The starting design was a 78-residue helical minibinder aimed at the TrbM protein from Pseudomonadaceae, and the modelling could not settle on how it sat against that target. All the structures and binding effects described here were computed, and none was measured.

Target sequence: MKLNKLLTSIWLGTLLVASVPAHAKDPCKTVLCMWGKLKGAGTVDNCDSAVSDYFDIIKKKKGKIRWSATADARQDFLDSCPAADSDKTKQINNKFGKLRG

Starting binder sequence: GKSEEERIKEIENEAYIAVREALEKHPDPEEIYDDAFGKIAYYVLKNASKSQLTSSMIQRTFSVVKNAHKQVIAAASQ

In silico complex, binder last:
Amino acid sequence: MKLNKLLTSIWLGTLLVASVPAHAKDPCKTVLCMWGKLKGAGTVDNCDSAVSDYFDIIKKKKGKIRWSATADARQDFLDSCPAADSDKTKQINNKFGKLRG
Amino acid sequence: GKSEEERIKEIENEAYIAVREALEKHPDPEEIYDDAFGKIAYYVLKNASKSQLTSSMIQRTFSVVKNAHKQVIAAASQ
């Protein structure tokens, strides 16, 4: 196989990443993990990706982080879990919604 | 290994225990729920592998803790 075919495969894979997530986000797992974080339960192995999914939500305008918009987007993500109570997602987001993580 | 139904039954049983224990510590129903939910969140996260933490199991966990809270509070106010 030629090196050009390998590079072409890498480019095609890169182009498709934007439309196919490598890690499917689970807002319900994030609510569970962030509630544990809020109550001081410590870090458990199963929460690293779920916590990152929350803190990696960042809204920017003209290269600057807009913390109010960031907090709103984080709230919307938590609230997309149908089983989570809104008072729990609000408590999480009141603490963490404007933090870098 | 255990089926999802067996795991949910165990979580339900733990939720009733957690709510009853929280009832002994807290006078306010909201504090009782918060305490119990935290205990069950910790239990589920510590006792399940990554493959066991499905979206279905997590959503059902929320539902069984909420139900246990409603049932225990209702019984205590009779």

The first step put A48Y on the binder, and predicted affinity rose sharply relative to the start. Position 48 lay in the loop after helix 2. With tyrosine there, the binder took up a defined pose in which the backbone of Y48 hydrogen-bonded to target N46. A backbone bond does not require an aromatic ring, so that contact alone did not explain the gain. The A48Y variant became the working design.

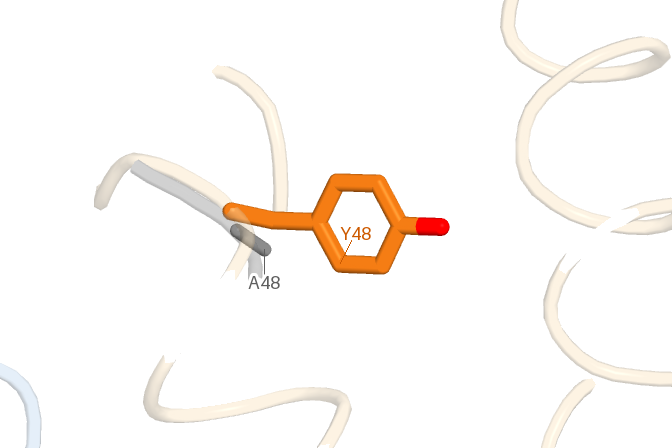
A48Y, with the old side chain in gray and the new one in orange; target residues, blue in the close-ups, were too distant to draw here. Dashes in these pictures mark polar contacts in a single prediction; the discussion ignores those that don't recur across predictions.

Predicted binding after K66R remained comparable. On helix 3, the lysine had formed a salt bridge with target D85 and a hydrogen bond to the backbone of target A83. Arginine kept the bridge and gave up the hydrogen bond, which suggested that the bond was dispensable. The working design kept K66.

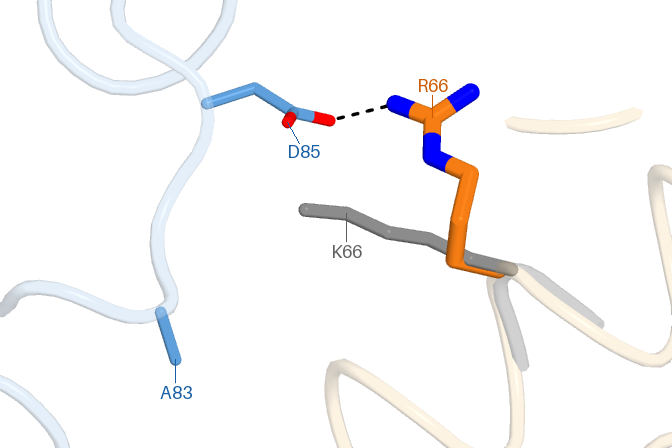
K66R beside target A83 and D85.

As for E30G, the binder was predicted to bind about as well as before. E30, on helix 2, had made a salt bridge with target K88 while sitting near the like charge of target D87. Glycine made no lasting contact, and binder D34 now came close to target D87. The electrostatic gains and losses may have roughly cancelled, and the mutation was not kept.

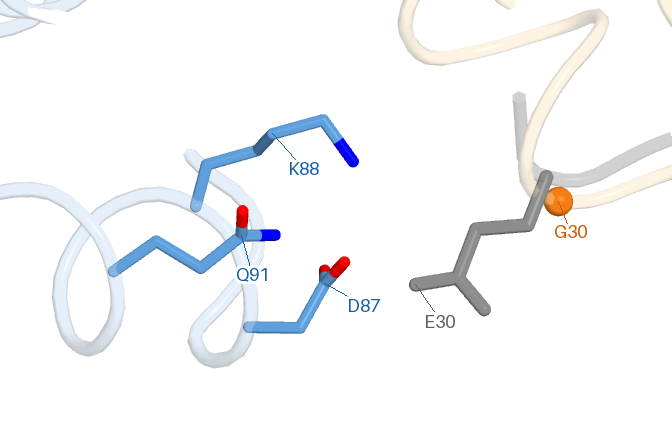
E30G with target D87, K88 and Q91.

L45F made for a much worse binder in the prediction and was dropped. The helix 2 leucine had rested against target L32, C33 and C47, with its backbone hydrogen-bonded to target N46. Phenylalanine kept all of that and also packed against target K29, V44 and N46, while binder L53 and I58 gained contacts too. However, the hydrogen bonds from binder D34 to target W35 and from binder K66 to target A83 disappeared. The larger ring may have gained local contact at the expense of the fit farther along the interface.

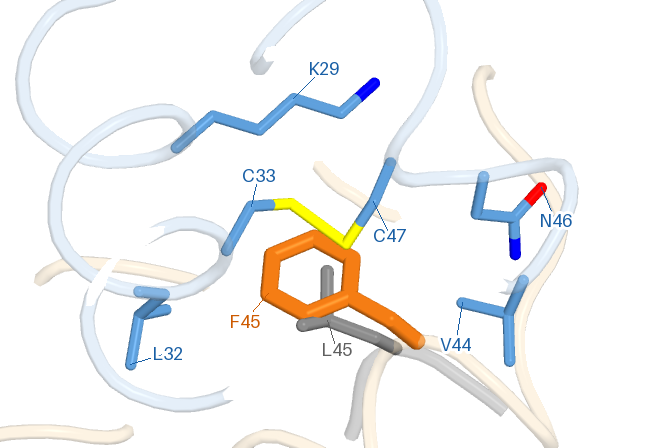
L45F among target K29, L32, C33, V44, N46 and C47.

The next mutation modelled was L53F, and it appeared to impair binding severely. This loop leucine had only grazed target N46, yet with phenylalanine the binder could no longer be placed reliably. So slight a contact did not account for so large a loss. L53 stayed.

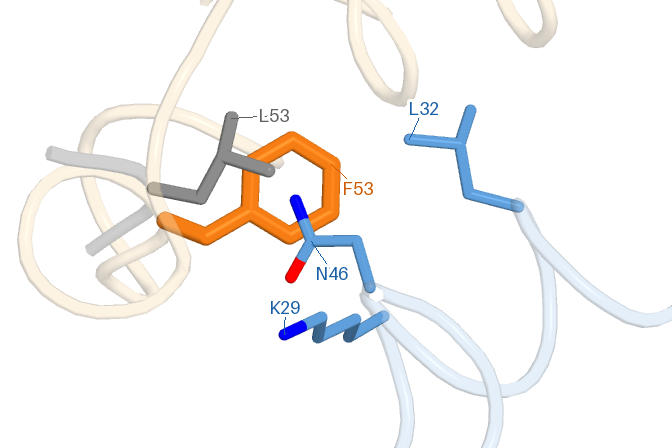
L53F laid onto the working design's pose, with target K29, L32 and N46.

With I58F on the binder, predicted affinity fell far below that of the working design. I58, on helix 3, had packed against target C28 and K29, and the variant had no dependable pose. A rigid aromatic ring was plausibly too bulky for that space, and the mutation was set aside.

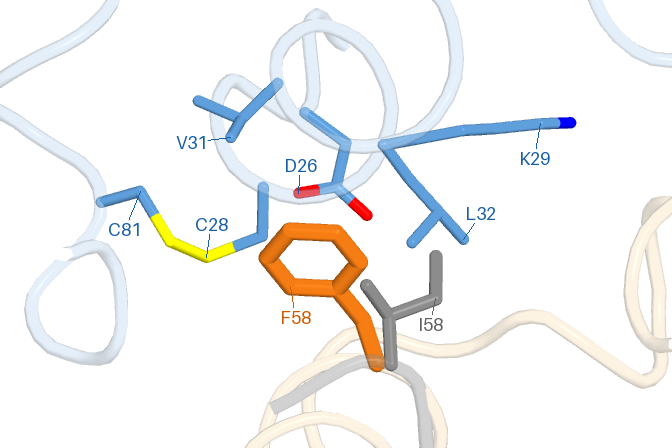
I58F laid onto the working design's pose, near target residues including C28, K29 and L32.

Computed binding after I58L stayed about level. Leucine held on to target K29 and traded target C28 for L32. Together with the previous step, this suggested that the position tolerated different branching so long as the side chain stayed aliphatic and similar in size. The working design retained isoleucine.

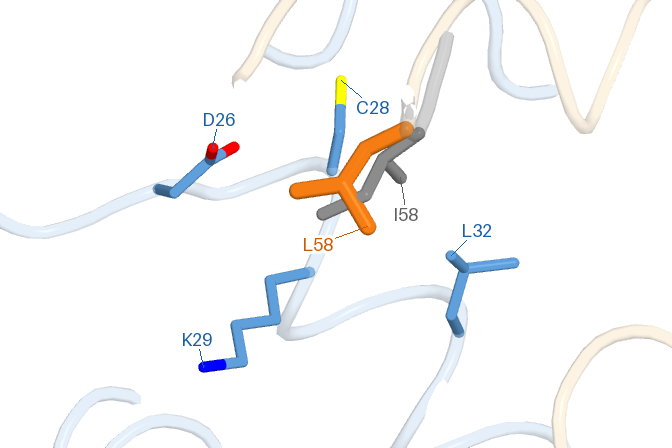
I58L with target D26, C28, K29 and L32.

With T54N, the binder ended up with much the same predicted affinity. Neither threonine nor asparagine held a contact with the target from this loop position, which probably explained the indifference. The hydrogen bond between binder D34 and target W35 was lost at no evident cost, so its loss alone was unlikely to explain the L45F result. T54 was left in place.

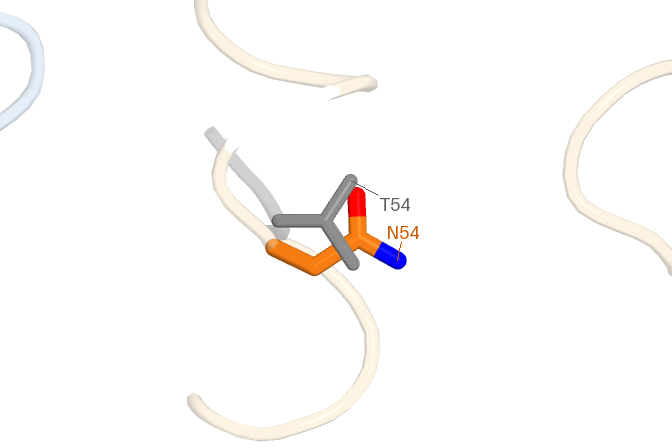
T54N, with no target residue near enough to be drawn.

Against the target, F37L made for a far better binder by prediction. The phenylalanine on helix 2 had touched target L32 and W35, whereas leucine touched only W35. Binder F62 also lost its packing with target A84, and binder K66 its hydrogen bond to target A83. Those losses offered no direct explanation, though a smaller, more flexible hydrophobic side chain may have let the helix sit more comfortably against the tryptophan. The working design was now A48Y+F37L.

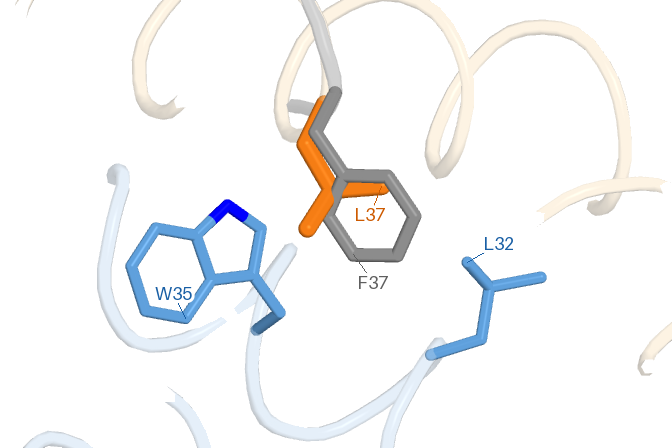
F37L next to target L32 and W35.

A41V was modelled on that new background, and it appeared to weaken binding. Binder A41, one turn along helix 2 from L37, had lain against target L32. Valine did the same, but binder L45 lost its contact with target C33, and binder D34 its hydrogen bond to target W35. The extra methyl groups may have nudged the helix away from the surface. The mutation was not kept.

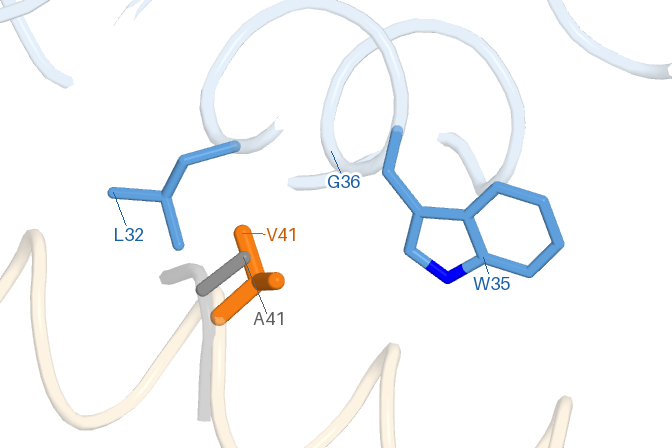
Binder mutation A41V with target L32, W35 and G36.

Putting A41M on the binder lowered predicted affinity greatly. Methionine reached target W35 as well as L32, and binder L45 picked up target V44. As with L45F, a wider set of contacts came with a poorer result. The likely reading was that alanine already filled the available room, and it stayed.

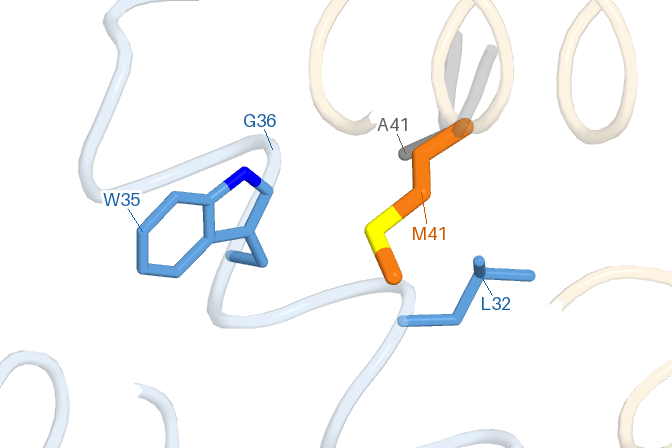
Binder mutation A41M with target L32, W35 and G36.

After Y42K, predicted binding remained comparable. The helix 2 tyrosine had covered A41, G42 and V44 in a target loop. Lysine touched only target A41, while binder K46 took over the contact with target V44. That compensation may have been why the ring was not missed. Y42 remained in the working design.

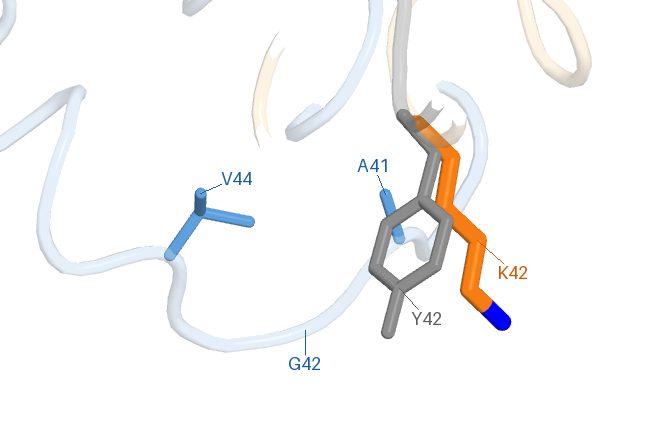
Y42K beside target A41, G42 and V44.

As for L53V, the binder was expected to bind about as well as before. Leucine had brushed target N46, valine brushed target K29 and N46, and binder L45 gained packing against both. Set beside L53F, this hinted that the loop position contributed little directly but could not accommodate a large ring. Valine was not adopted.

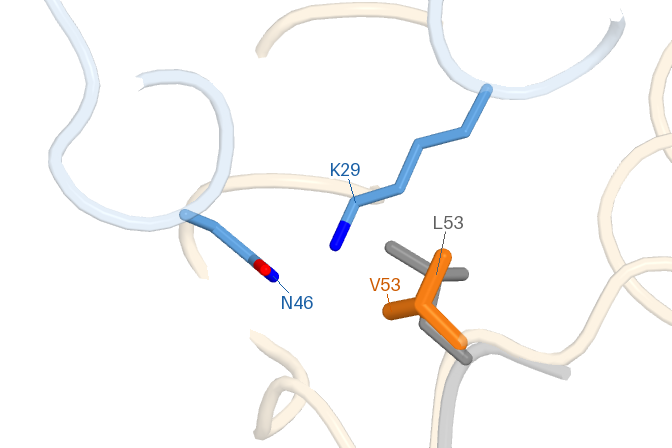
L53V with target K29 and N46.

A41L made for a far weaker binder in the model and was discarded. Where alanine had sat against target L32, leucine left the binder without a trustworthy pose. Valine, methionine and leucine had all done worse than alanine, the two longer ones by the most, which pointed to a size limit at binder position 41.

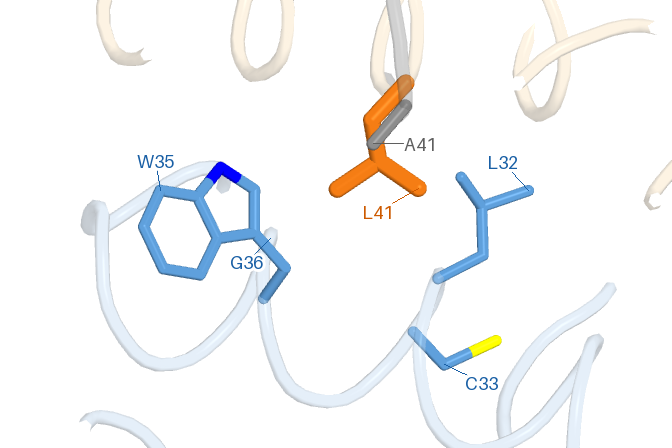
Binder mutation A41L laid onto the working design's pose, with target L32, C33, W35 and G36.

E30G was then modelled again, this time with F37L present, and it appeared to leave binding unaffected. In this background, binder E30 had sat near the negative charge of target D87 without a salt bridge to target K88. Glycine removed that encounter and added no stable contact, so the repulsion was probably weak. E30 was retained.

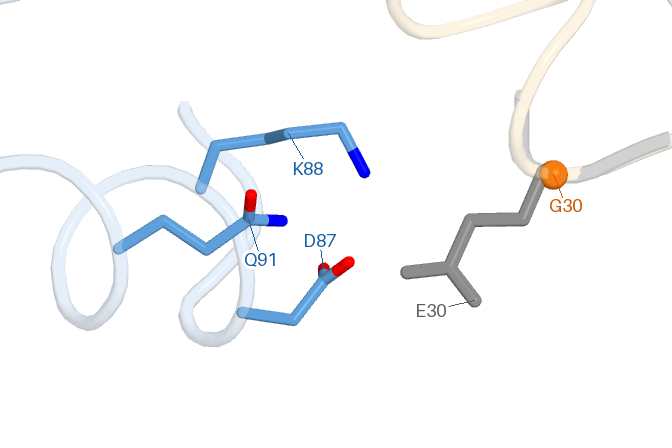
E30G in the A48Y+F37L background, with target D87, K88 and Q91.

With E30A on the binder, predicted affinity roughly matched that of the working design. Alanine likewise removed the charge near target D87 and made no persistent contact. Because alanine suits a helix much better than glycine does, it seemed unlikely that glycine's flexibility had been masking a benefit. The working design did not change.

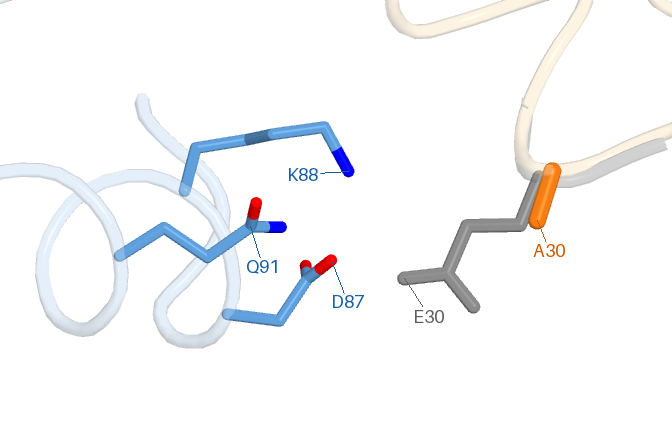
E30A with target D87, K88 and Q91.

Predicted binding after D34P deteriorated badly. D34, on helix 2, had packed against target W35 and K88, formed a salt bridge with that lysine and made a backbone hydrogen bond to the tryptophan. Proline kept only the W35 packing, the binder shifted on the target, and binder Y42 lost touch with target V44. Both the missing charge and proline's tendency to distort helices could have contributed, and this step could not separate them. The mutation was rejected.

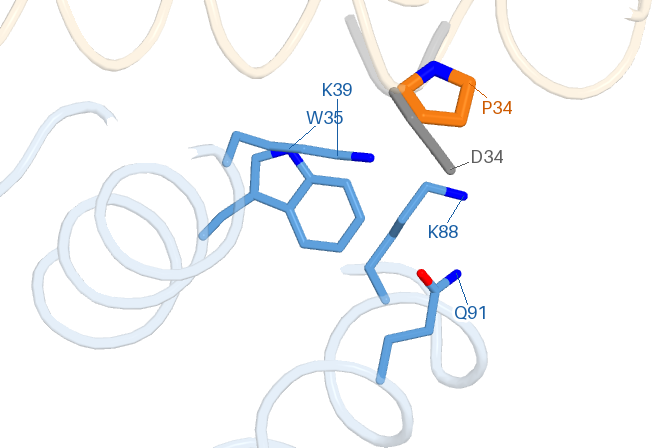
D34P with target W35, K39, K88 and Q91.

The best design overall was A48Y+F37L, which had a confidently modelled interface and was predicted to bind far better than the start.

Final binder sequence: GKSEEERIKEIENEAYIAVREALEKHPDPEEIYDDALGKIAYYVLKNYSKSQLTSSMIQRTFSVVKNAHKQVIAAASQ

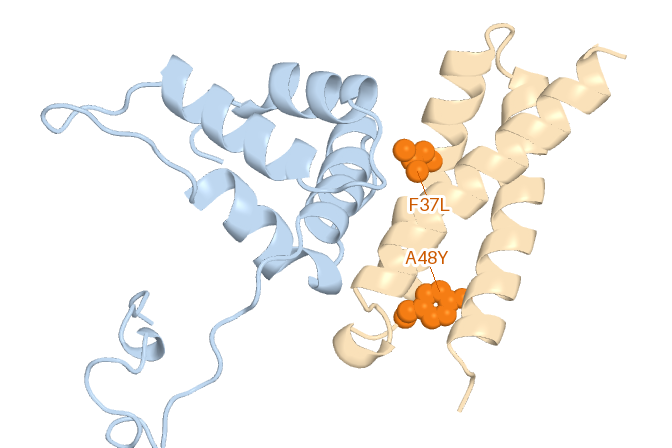
The whole final complex, with the target in pale blue, the binder in pale orange and the side chains from A48Y+F37L as orange spheres.

What the predictions favored was a closely fitted hydrophobic face over target L32, W35 and their neighbors. On binder helix 2, that meant leucine in preference to phenylalanine at 37 and 45, with a small alanine between them at 41. On helix 3, it meant isoleucine or leucine at 58. Binder Q59 lay against target C28 and A83, F62 against target V31, L32 and A83, and Y33 against target K88, although none of these three was varied.

Around that core, the predictions favored tyrosine over alanine at binder position 48, next to target N46, and aspartate over proline at 34, facing target W35 and K88. Either lysine or arginine at 66 paired with target D85, and binder positions 30, 42 and 54 accepted the mutations tried without gain. The things to avoid were aromatic bulk at 37, 45, 53 and 58, side chains larger than alanine at 41, and proline at 34. On this surface, predicted binding seemed to depend more on side chains fitting the space than on how much of the target they touched.